Reshaping a nanobody against a DUF3558 protein

The surface this nanobody covers is a set of strands and neighbouring loops, rich in serine and threonine, with scattered hydrophobic and acidic side chains. It belongs to a DUF3558 domain-containing protein from Nakamurella, and the sequence may be just one domain.

Target: MITAGAATALPATVGAWAGPSSSTGPGTIYTQGNSTVIVSFLAGSSFNGVAANVSEQQTSTAAGICGSTSVASNLTCYLRTADGVLNLSADAGDTPLPQLVNFADELTSTLGTT

Starting nanobody: QVQLQESGGGLVQPGGSLRLSCAASGSIESFITVGWYRQDPGKGRELVALITNDDGTKYAGSVKGRFTISRDNAKNTVYLEMSSLKPEDTAVYYCNAKRLTPGFLILTFWGQGTQVTVSS

Folding the sequences together gives this model.
């Protein structure tokens, strides 16, 4: 699982993904080419409680799971952290699921695990 | 329910200028991003420009220095000012907006598109 405290200061880049673009709001925005992923830290959330939202196209990642809701274009990942859950949100129309899965693993590696 | 309406497309000569508008039926301040994509026939959509809720901007390399994205929150409208237009800018331009729900799921809205044709 991702190290406690690592998600409170998200990195300026994740592999080839550029972010943060500047945000004091609920999400941190990462872009690569045509793709956009929005990262939100759910402090104190239970992974098992939120992972049920991944109902379709379920794909395991190093720290969690990606897939879609019952709406196929609504892509999400949930990554385990020692102090909560990272939520990754994307739209399949501009961000294919394989790219979101790759981002999830690159973010996990960048933040570190314990 | 949000609706996005593009306008301002048309036929223009190379070197010309156009201003695209994307008017939202609700507050654009509620969107985490608003952007413009373009699409040639038979190809995927390309991100052209993106503006965040904190006025951060990003541009495709092919349009940097020629295109400017901006927003007017009072009018609930995002603009794409296009100058020094080239034939390769010919495409259908789509407005895209993303909102993050309280449950941290993304909601995405697309306009119907507006045609830009750059032809001598």
């Amino acid at each position: 699982m991702i190290t406690a405290g690592a998600a409170t200061a998200l990195p300026a880049t994740v592999g080839a993904w550029a972010g943060p673009s500047s945000s004091t709001g609920p999400g941190t925005i990462y872009t690569q080419g045509n793709s956009t992923v929005i990262v939100s830290f759910l402090a104190g959330s239970s992974f098992n409680g939120v992972a049920a939202n991944v109902s379709e196209q379920q794909t395991s990642t190093a720290a969690g799971i990606c897939g879609s809701t019952s709406v196929a274009s609504n892509l999400t990942c949930y990554l385990r952290t020692a102090d909560g859950v990272l939520n990754l949100s994307a739209d399949a129309g501009d961000t294919p699921l394989p790219q979101l899965v790759n981002f999830a693993d690159e973010l996990t590696s960048t933040l570190g695990t314990t | 329910q949000v609706q996005l309406q593009e306008s301002g497309g048309g036929l223009v000569q190379p070197g010309g200028s156009l201003r695209l508008s994307c008017a939202a039926s609700g507050s654009i301040e509620s969107f985490i991003t608003v952007g413009w994509y373009r699409q040639d026939p038979g190809k995927g959509r390309e991100l052209v420009a993106l503006i965040t809720n904190d006025d951060g901007t990003k541009y495709a390399g092919s349009v940097k220095g020629r295109f400017t994205i901006s927003r007017d929150n009072a009018k609930n409208t995002v603009y794409l000012e296009m100058s020094s237009l080239k034939p390769e800018d010919t495409a259908v331009y789509y407005c895209n907006a993303k909102r993050l729900t309280p449950g941290f799921l993304i909601l995405t809205f697309w306009g119907q598109g507006t045609q830009v044709t750059v032809s001598s």

All structures and binding outcomes here come from computation, and none is measured. Residues are numbered sequentially along each chain, without an antibody numbering scheme. Every change is in the binder, and each mutant is built on and compared with the current lead, initially the starting nanobody.

Problem: What happens when K98Y and L105S enter CDR3 together?

Solution: The mutant ranks far worse and cannot be placed reliably on the target. Lys98 forms a salt bridge with target Asp94, and Leu105 rests against target Thr69. Tyrosine removes the charge and serine most of the hydrophobic surface, so either could be responsible.

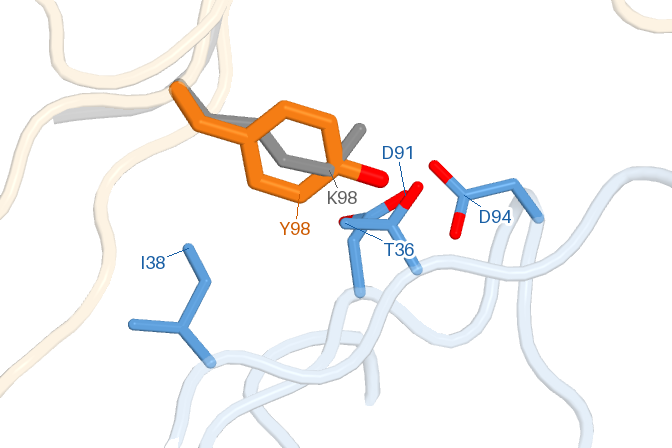
K98Y laid onto the earlier pose, with the old side chain gray, the new one orange, and target Thr36, Ile38, Asp91 and Asp94 blue. These views use one predicted model apiece and draw its polar contacts as dashes; only those that persist from model to model count as bonds in the text.

Problem: How does K58E in CDR2 fare alongside L105I in CDR3?

Solution: The prediction is about level, and the lead stays. Glu58 only grazes target Thr31, which lysine leans on, while Ile105 trades target Thr69 for Val71 and Asn74. Binder Tyr37 loses its hydrogen bond to target Asp94. The changes may be individually mild or may offset each other.

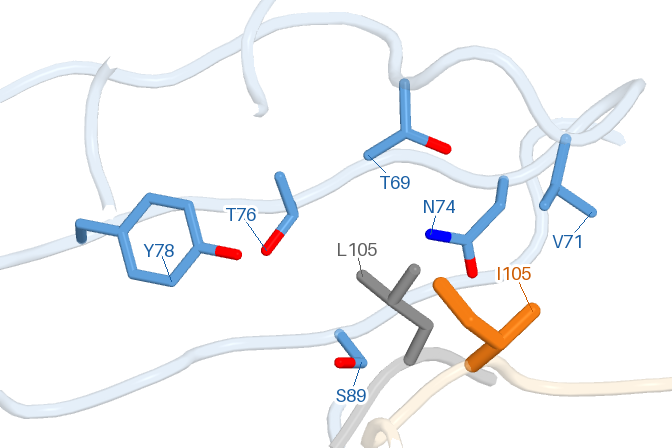
L105I near target Thr69, Val71, Asn74 and Thr76.

Problem: What does I106D do in CDR3?

Solution: It scores far below the lead, with no dependable bound arrangement. Ile106 nestles against target Ile38, Ser89 and Ala90. Aspartate probably pays heavily for burying a charge there, close to the target's own Asp91.

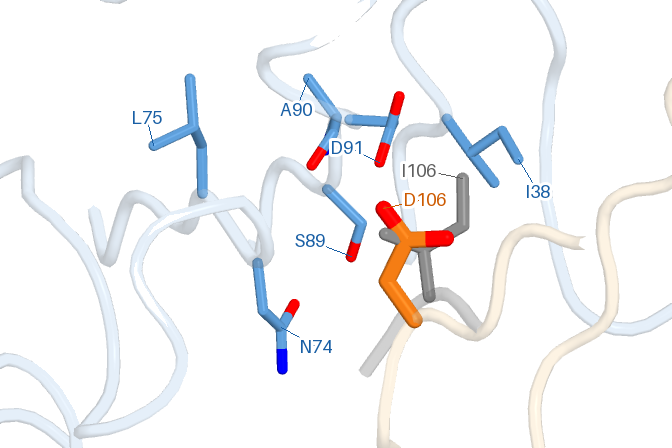
I106D laid onto the earlier pose, near target Ile38, Ser89, Ala90 and Asp91.

Problem: Where does G103L, in CDR3, leave the design?

Solution: It comes out ahead in the prediction and becomes the current lead. Gly103 has no lasting contact, and leucine merely brushes target Asn87. The gains lie further along: binder Leu105 adds target Val71 and Thr76, and the Ile106 backbone hydrogen-bonds to target Ser89, although the Tyr37 bond to target Asp94 goes. Replacing flexible glycine may steady the loop.

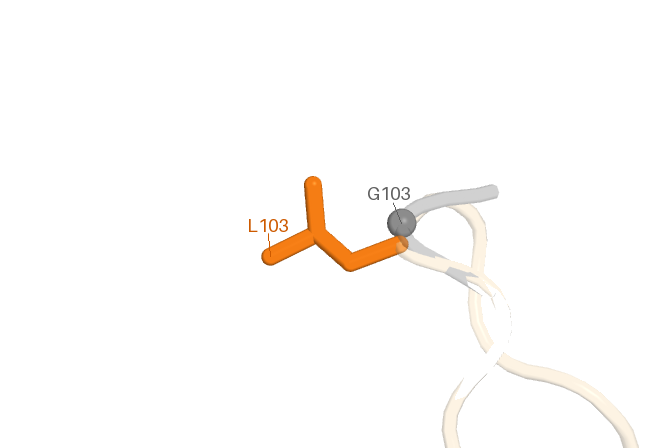
G103L, with no target residue close enough to be drawn.

Problem: What is the effect of N53S in CDR2?

Solution: The ranking hardly moves, and the change is not kept. Neither asparagine nor serine holds a consistent contact with the target here, which probably explains the indifference.

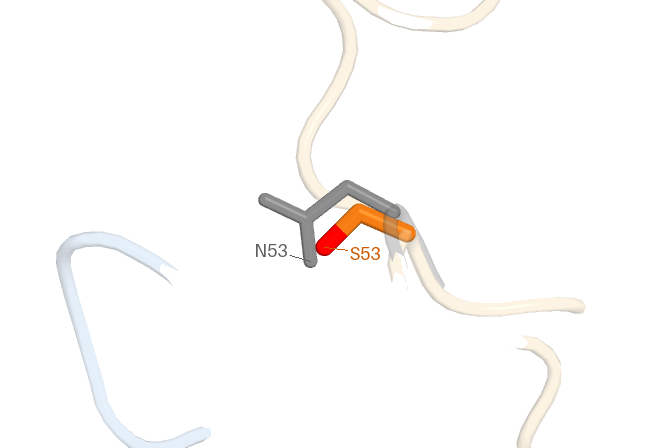
N53S, with no target residue close enough to be drawn.

Problem: How does T33V in CDR1 compare?

Solution: It roughly ties with the lead, which stays. Thr33 sits against target Ile29, while the similarly shaped valine lightly touches Ile29 and Ile38. The threonine hydroxyl seems dispensable.

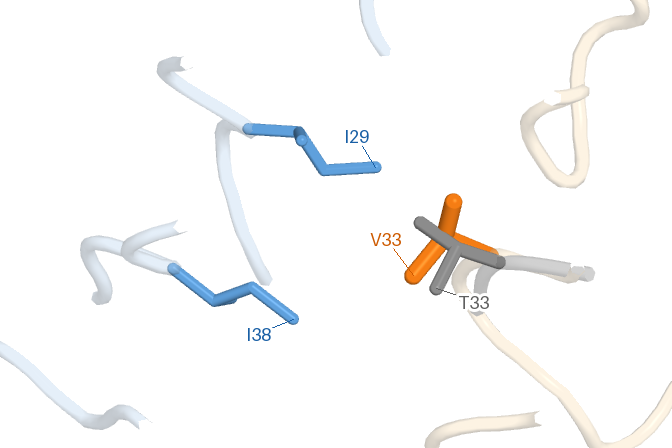
T33V beside target Ile29 and Ile38.

Problem: What follows from I106M in CDR3?

Solution: This mutant ranks worse. Methionine keeps isoleucine's contacts with target Ile38, Ser89 and Ala90 and reaches Asp91, but the position loses its backbone hydrogen bonds to Asn74 and Ser89. Binder Leu105 also leaves target Val71 and Thr76. Bonds gained from binder Tyr37 to Asp94 and from the Phe104 backbone to Ser89 do not compensate. Branched isoleucine may hold the backbone in better register.

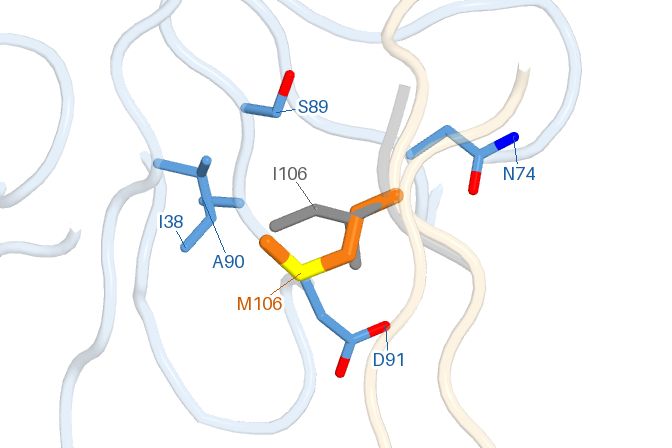
I106M among target Ile38, Asn74, Ser89, Ala90 and Asp91.

Problem: What about L105Y with T108L, both in CDR3?

Solution: The pair falls far behind, and the modelled complex becomes uncertain. In the lead, Leu105 fits among target Thr69, Val71, Asn74 and Thr76, and Thr108 hydrogen-bonds to target Asp91. Tyrosine may crowd the first site, and leucine has no hydroxyl for the second. Their effects cannot be separated.

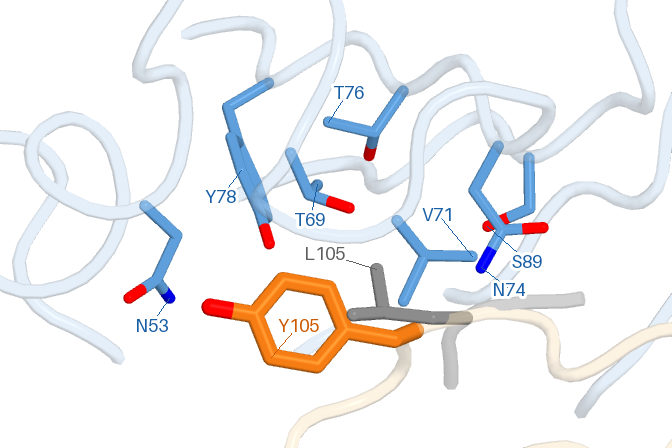
L105Y near target Thr69, Val71, Asn74 and Thr76.

Problem: How does CDR1 respond to T33I?

Solution: The mutant scores about even and is set aside. Isoleucine lies against target Ile29 just as threonine does, and binder Tyr37 regains its bond to target Asp94. Extra hydrophobic bulk at 33 appears to buy little.

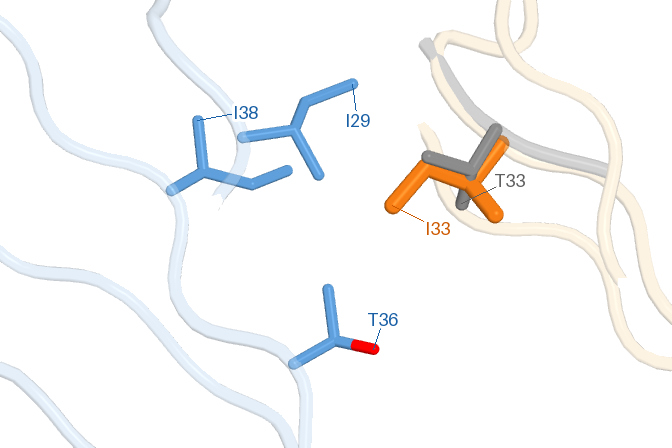
T33I near target Ile29, Thr36 and Ile38.

Problem: What comes of L50T in CDR2?

Solution: It ranks far worse. Leu50 only skims target Thr31 and Thr36, and threonine loses even that, while binder Lys98 picks up Thr36. Such light contacts do not explain so large a drop. Leucine may fill space or support the neighbouring loops.

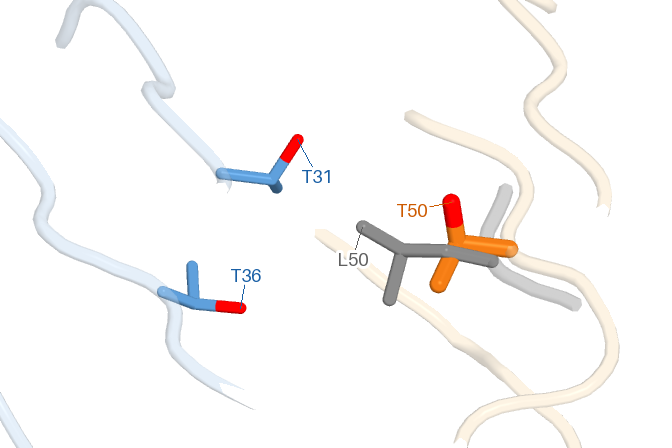
L50T near target Thr31 and Thr36.

Problem: Where does T108S in CDR3 land?

Solution: It scores above the current lead and replaces it. Serine keeps threonine's contact and hydrogen bond with target Asp91, and binder Trp110 now bonds to that aspartate too, though Leu105 lets go of target Val71. Dropping the methyl group plausibly lets this stretch settle closer to Asp91.

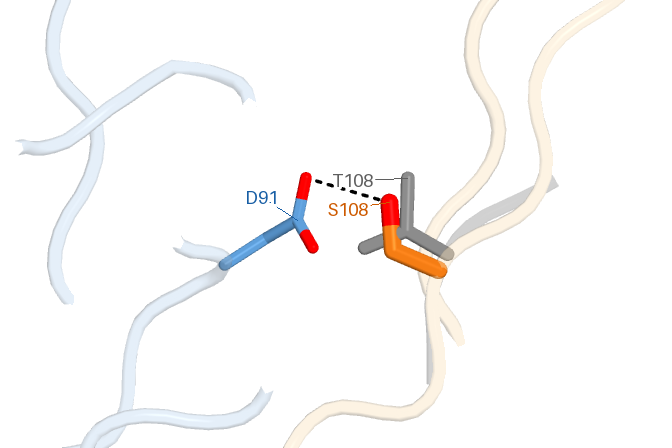
T108S beside target Asp91.

Problem: What do L50F and D54G do together in CDR2?

Solution: The double mutant ranks better, and both changes carry forward. Phe50 presses against target Pro20 and Thr31, where leucine had only glancing contacts. Asp54 has no stable partner in the outgoing lead, whereas the Gly54 backbone hydrogen-bonds to target Ser22. Binder Thr52 engages the Ser22 backbone and Ser23, and Tyr37 bonds to target Asp94 again, while Thr33 eases off target Ile29. The ring may fill a gap as glycine lets the loops meet, but the credit belongs to the pair.

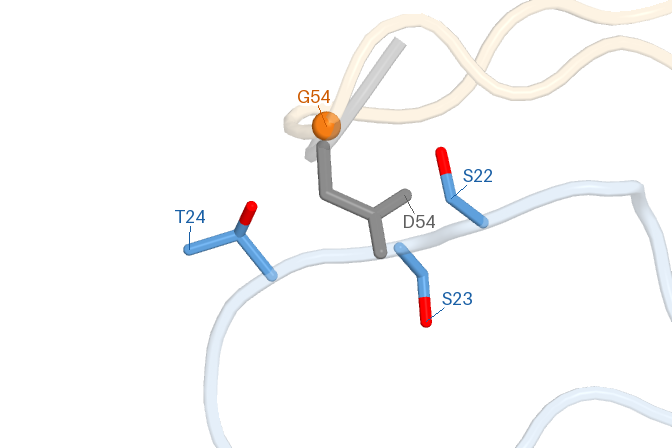
D54G beside target Ser22, Ser23 and Thr24.

Problem: How does F50G in CDR2 play out?

Solution: It comes out behind. The ring's contacts with target Pro20 and Thr31 vanish, and the mutant does not recover the loss through new contacts from binder Arg45 to target Asn34 and from Lys58 to Thr31. Together with L50T, this suggests that position 50 needs hydrophobic bulk.

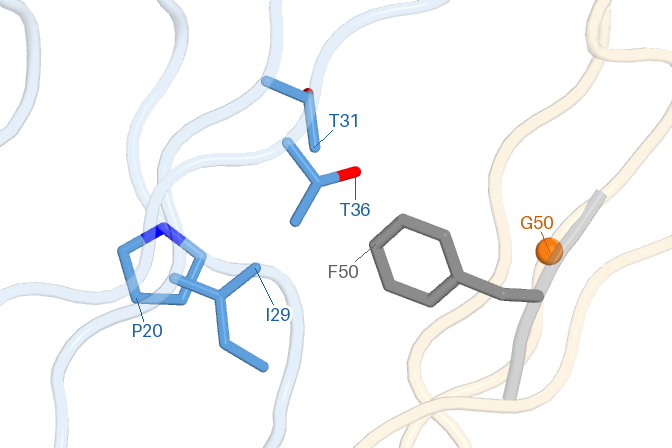
F50G near target Pro20, Ile29, Thr31 and Thr36.

Problem: What does S108D bring to CDR3?

Solution: The mutant scores far below the lead and finds no trustworthy placement. Serine hydrogen-bonds to target Asp91, and aspartate would put a negative charge beside that acid, with Asp94 also near. Repulsion is the likely cause.

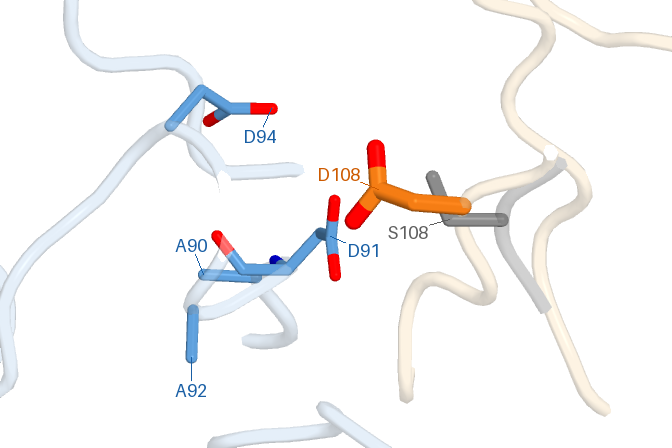
S108D laid onto the earlier pose, near target Asp91 and Asp94.

Problem: How do T33A in CDR1 and I106F in CDR3 fare together?

Solution: They rank far worse. Ala33, like threonine, just grazes target Ile29. Phe106 keeps target Ile38, Ser89 and the backbone bond to Asn74, but loses Ala90 and the backbone bond to Ser89. Binder Lys98 gains target Ile38, while Thr52, Gly56 and Leu103 lose contacts with target Ser23, Ser22 and Asn87, respectively. An oversized ring is the likelier culprit, though neither change is tested alone.

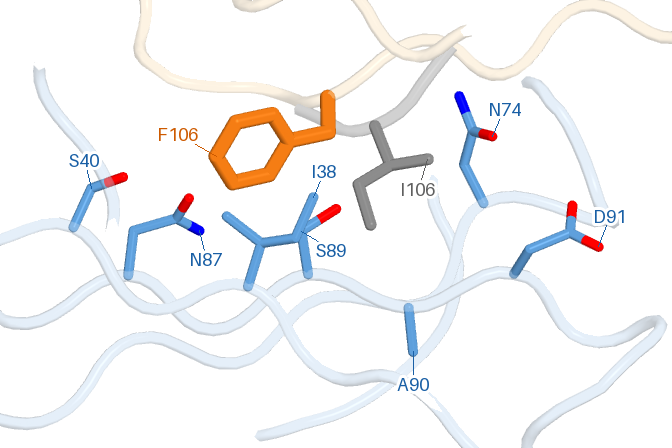
I106F among target Ile38, Asn74, Ser89 and Ala90.

Problem: What results from G54N in CDR2 with S108I in CDR3?

Solution: The prediction puts this mutant far behind. Asn54 swaps glycine's backbone bond to target Ser22 for a hydrogen bond to Thr24. Ile108 still touches target Asp91 but cannot hydrogen-bond to it through its side chain. Binder Thr52, Asn53 and Leu103 lose contacts with target Ser23, Thr24 and Asn87, respectively. Either change could contribute.

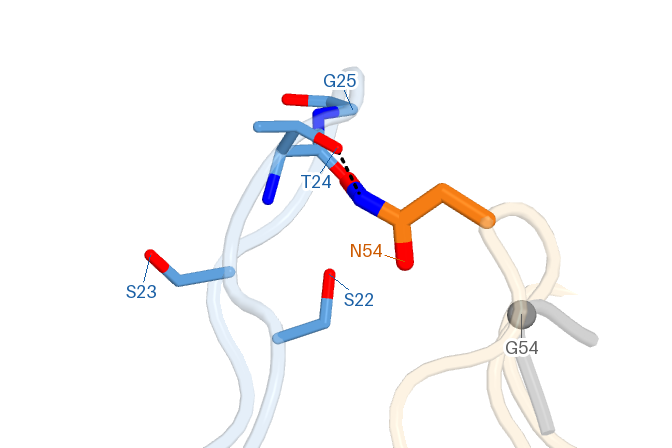
G54N beside target Ser22, Ser23 and Thr24.

Problem: What happens with K98H in CDR3?

Solution: It ranks far worse, and the binder shifts on the target. Lysine's salt bridge to target Asp94 gives way to a histidine contact with Pro26. Binder Tyr37 also loses Asp94, and Ile32 loses target Ile29. Histidine is shorter and mostly uncharged, so the salt bridge probably helps fix the binder's orientation.

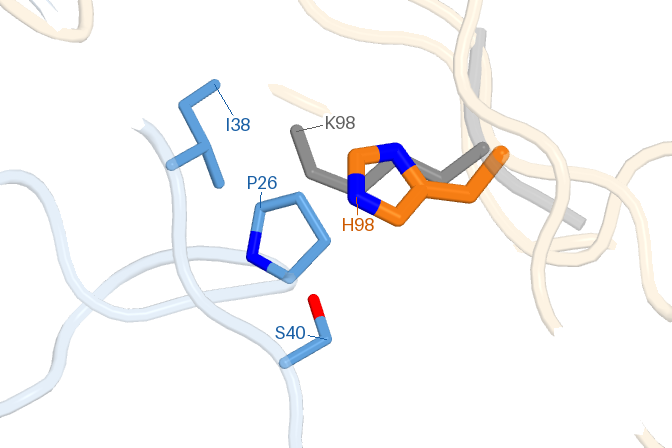
K98H with the old binder laid onto the new pose, near target Pro26, Ile38 and Ser40.

The best design overall carries L50F, D54G, G103L and T108S. It ranks far better than the start, and its interface is predicted with confidence.

Final nanobody: QVQLQESGGGLVQPGGSLRLSCAASGSIESFITVGWYRQDPGKGRELVAFITNGDGTKYAGSVKGRFTISRDNAKNTVYLEMSSLKPEDTAVYYCNAKRLTPLFLILSFWGQGTQVTVSS

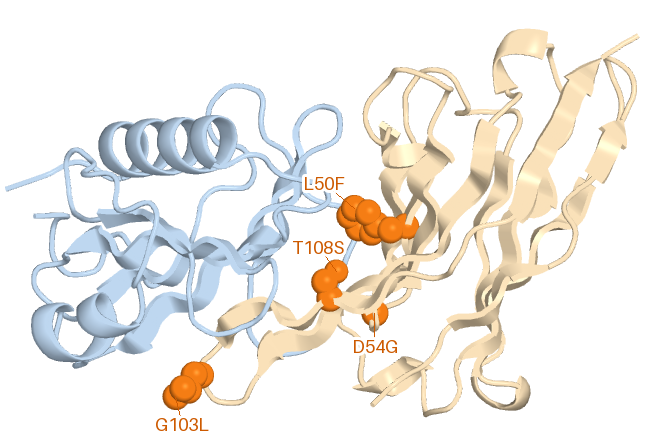
The final complex, with the target pale blue, the binder pale orange and the side chains that differ from the start as orange spheres.

The predictions favor a binder that meets the target's acids with suitable partners: Lys98 and Tyr37 for Asp94, and a small hydroxyl at 108, preferably serine, joining Trp110 at Asp91. On the strands they favor isoleucine at 106, against target Ile38, Ser89 and Ala90, with its backbone hydrogen bonds intact. Beside it, an aliphatic residue at 105 works, and leucine beats glycine at 103, perhaps by shaping the loop. Binder Phe104, never varied, covers target Pro26, Ser40 and Leu42.

In CDR2, the favored combination is a large hydrophobic side chain at 50, over target Pro20 and Thr31, with glycine at 54 beside the serine-rich loop. Positions 33 and 53 tolerate the conservative swaps tried. The predictions argue against aspartate at 106 or 108, methionine at 106, small residues at 50 and giving up the lysine at 98. Aromatic rings at 105 or 106 and large hydrophobic residues at 108 also look unfavorable, although they appear only in paired changes.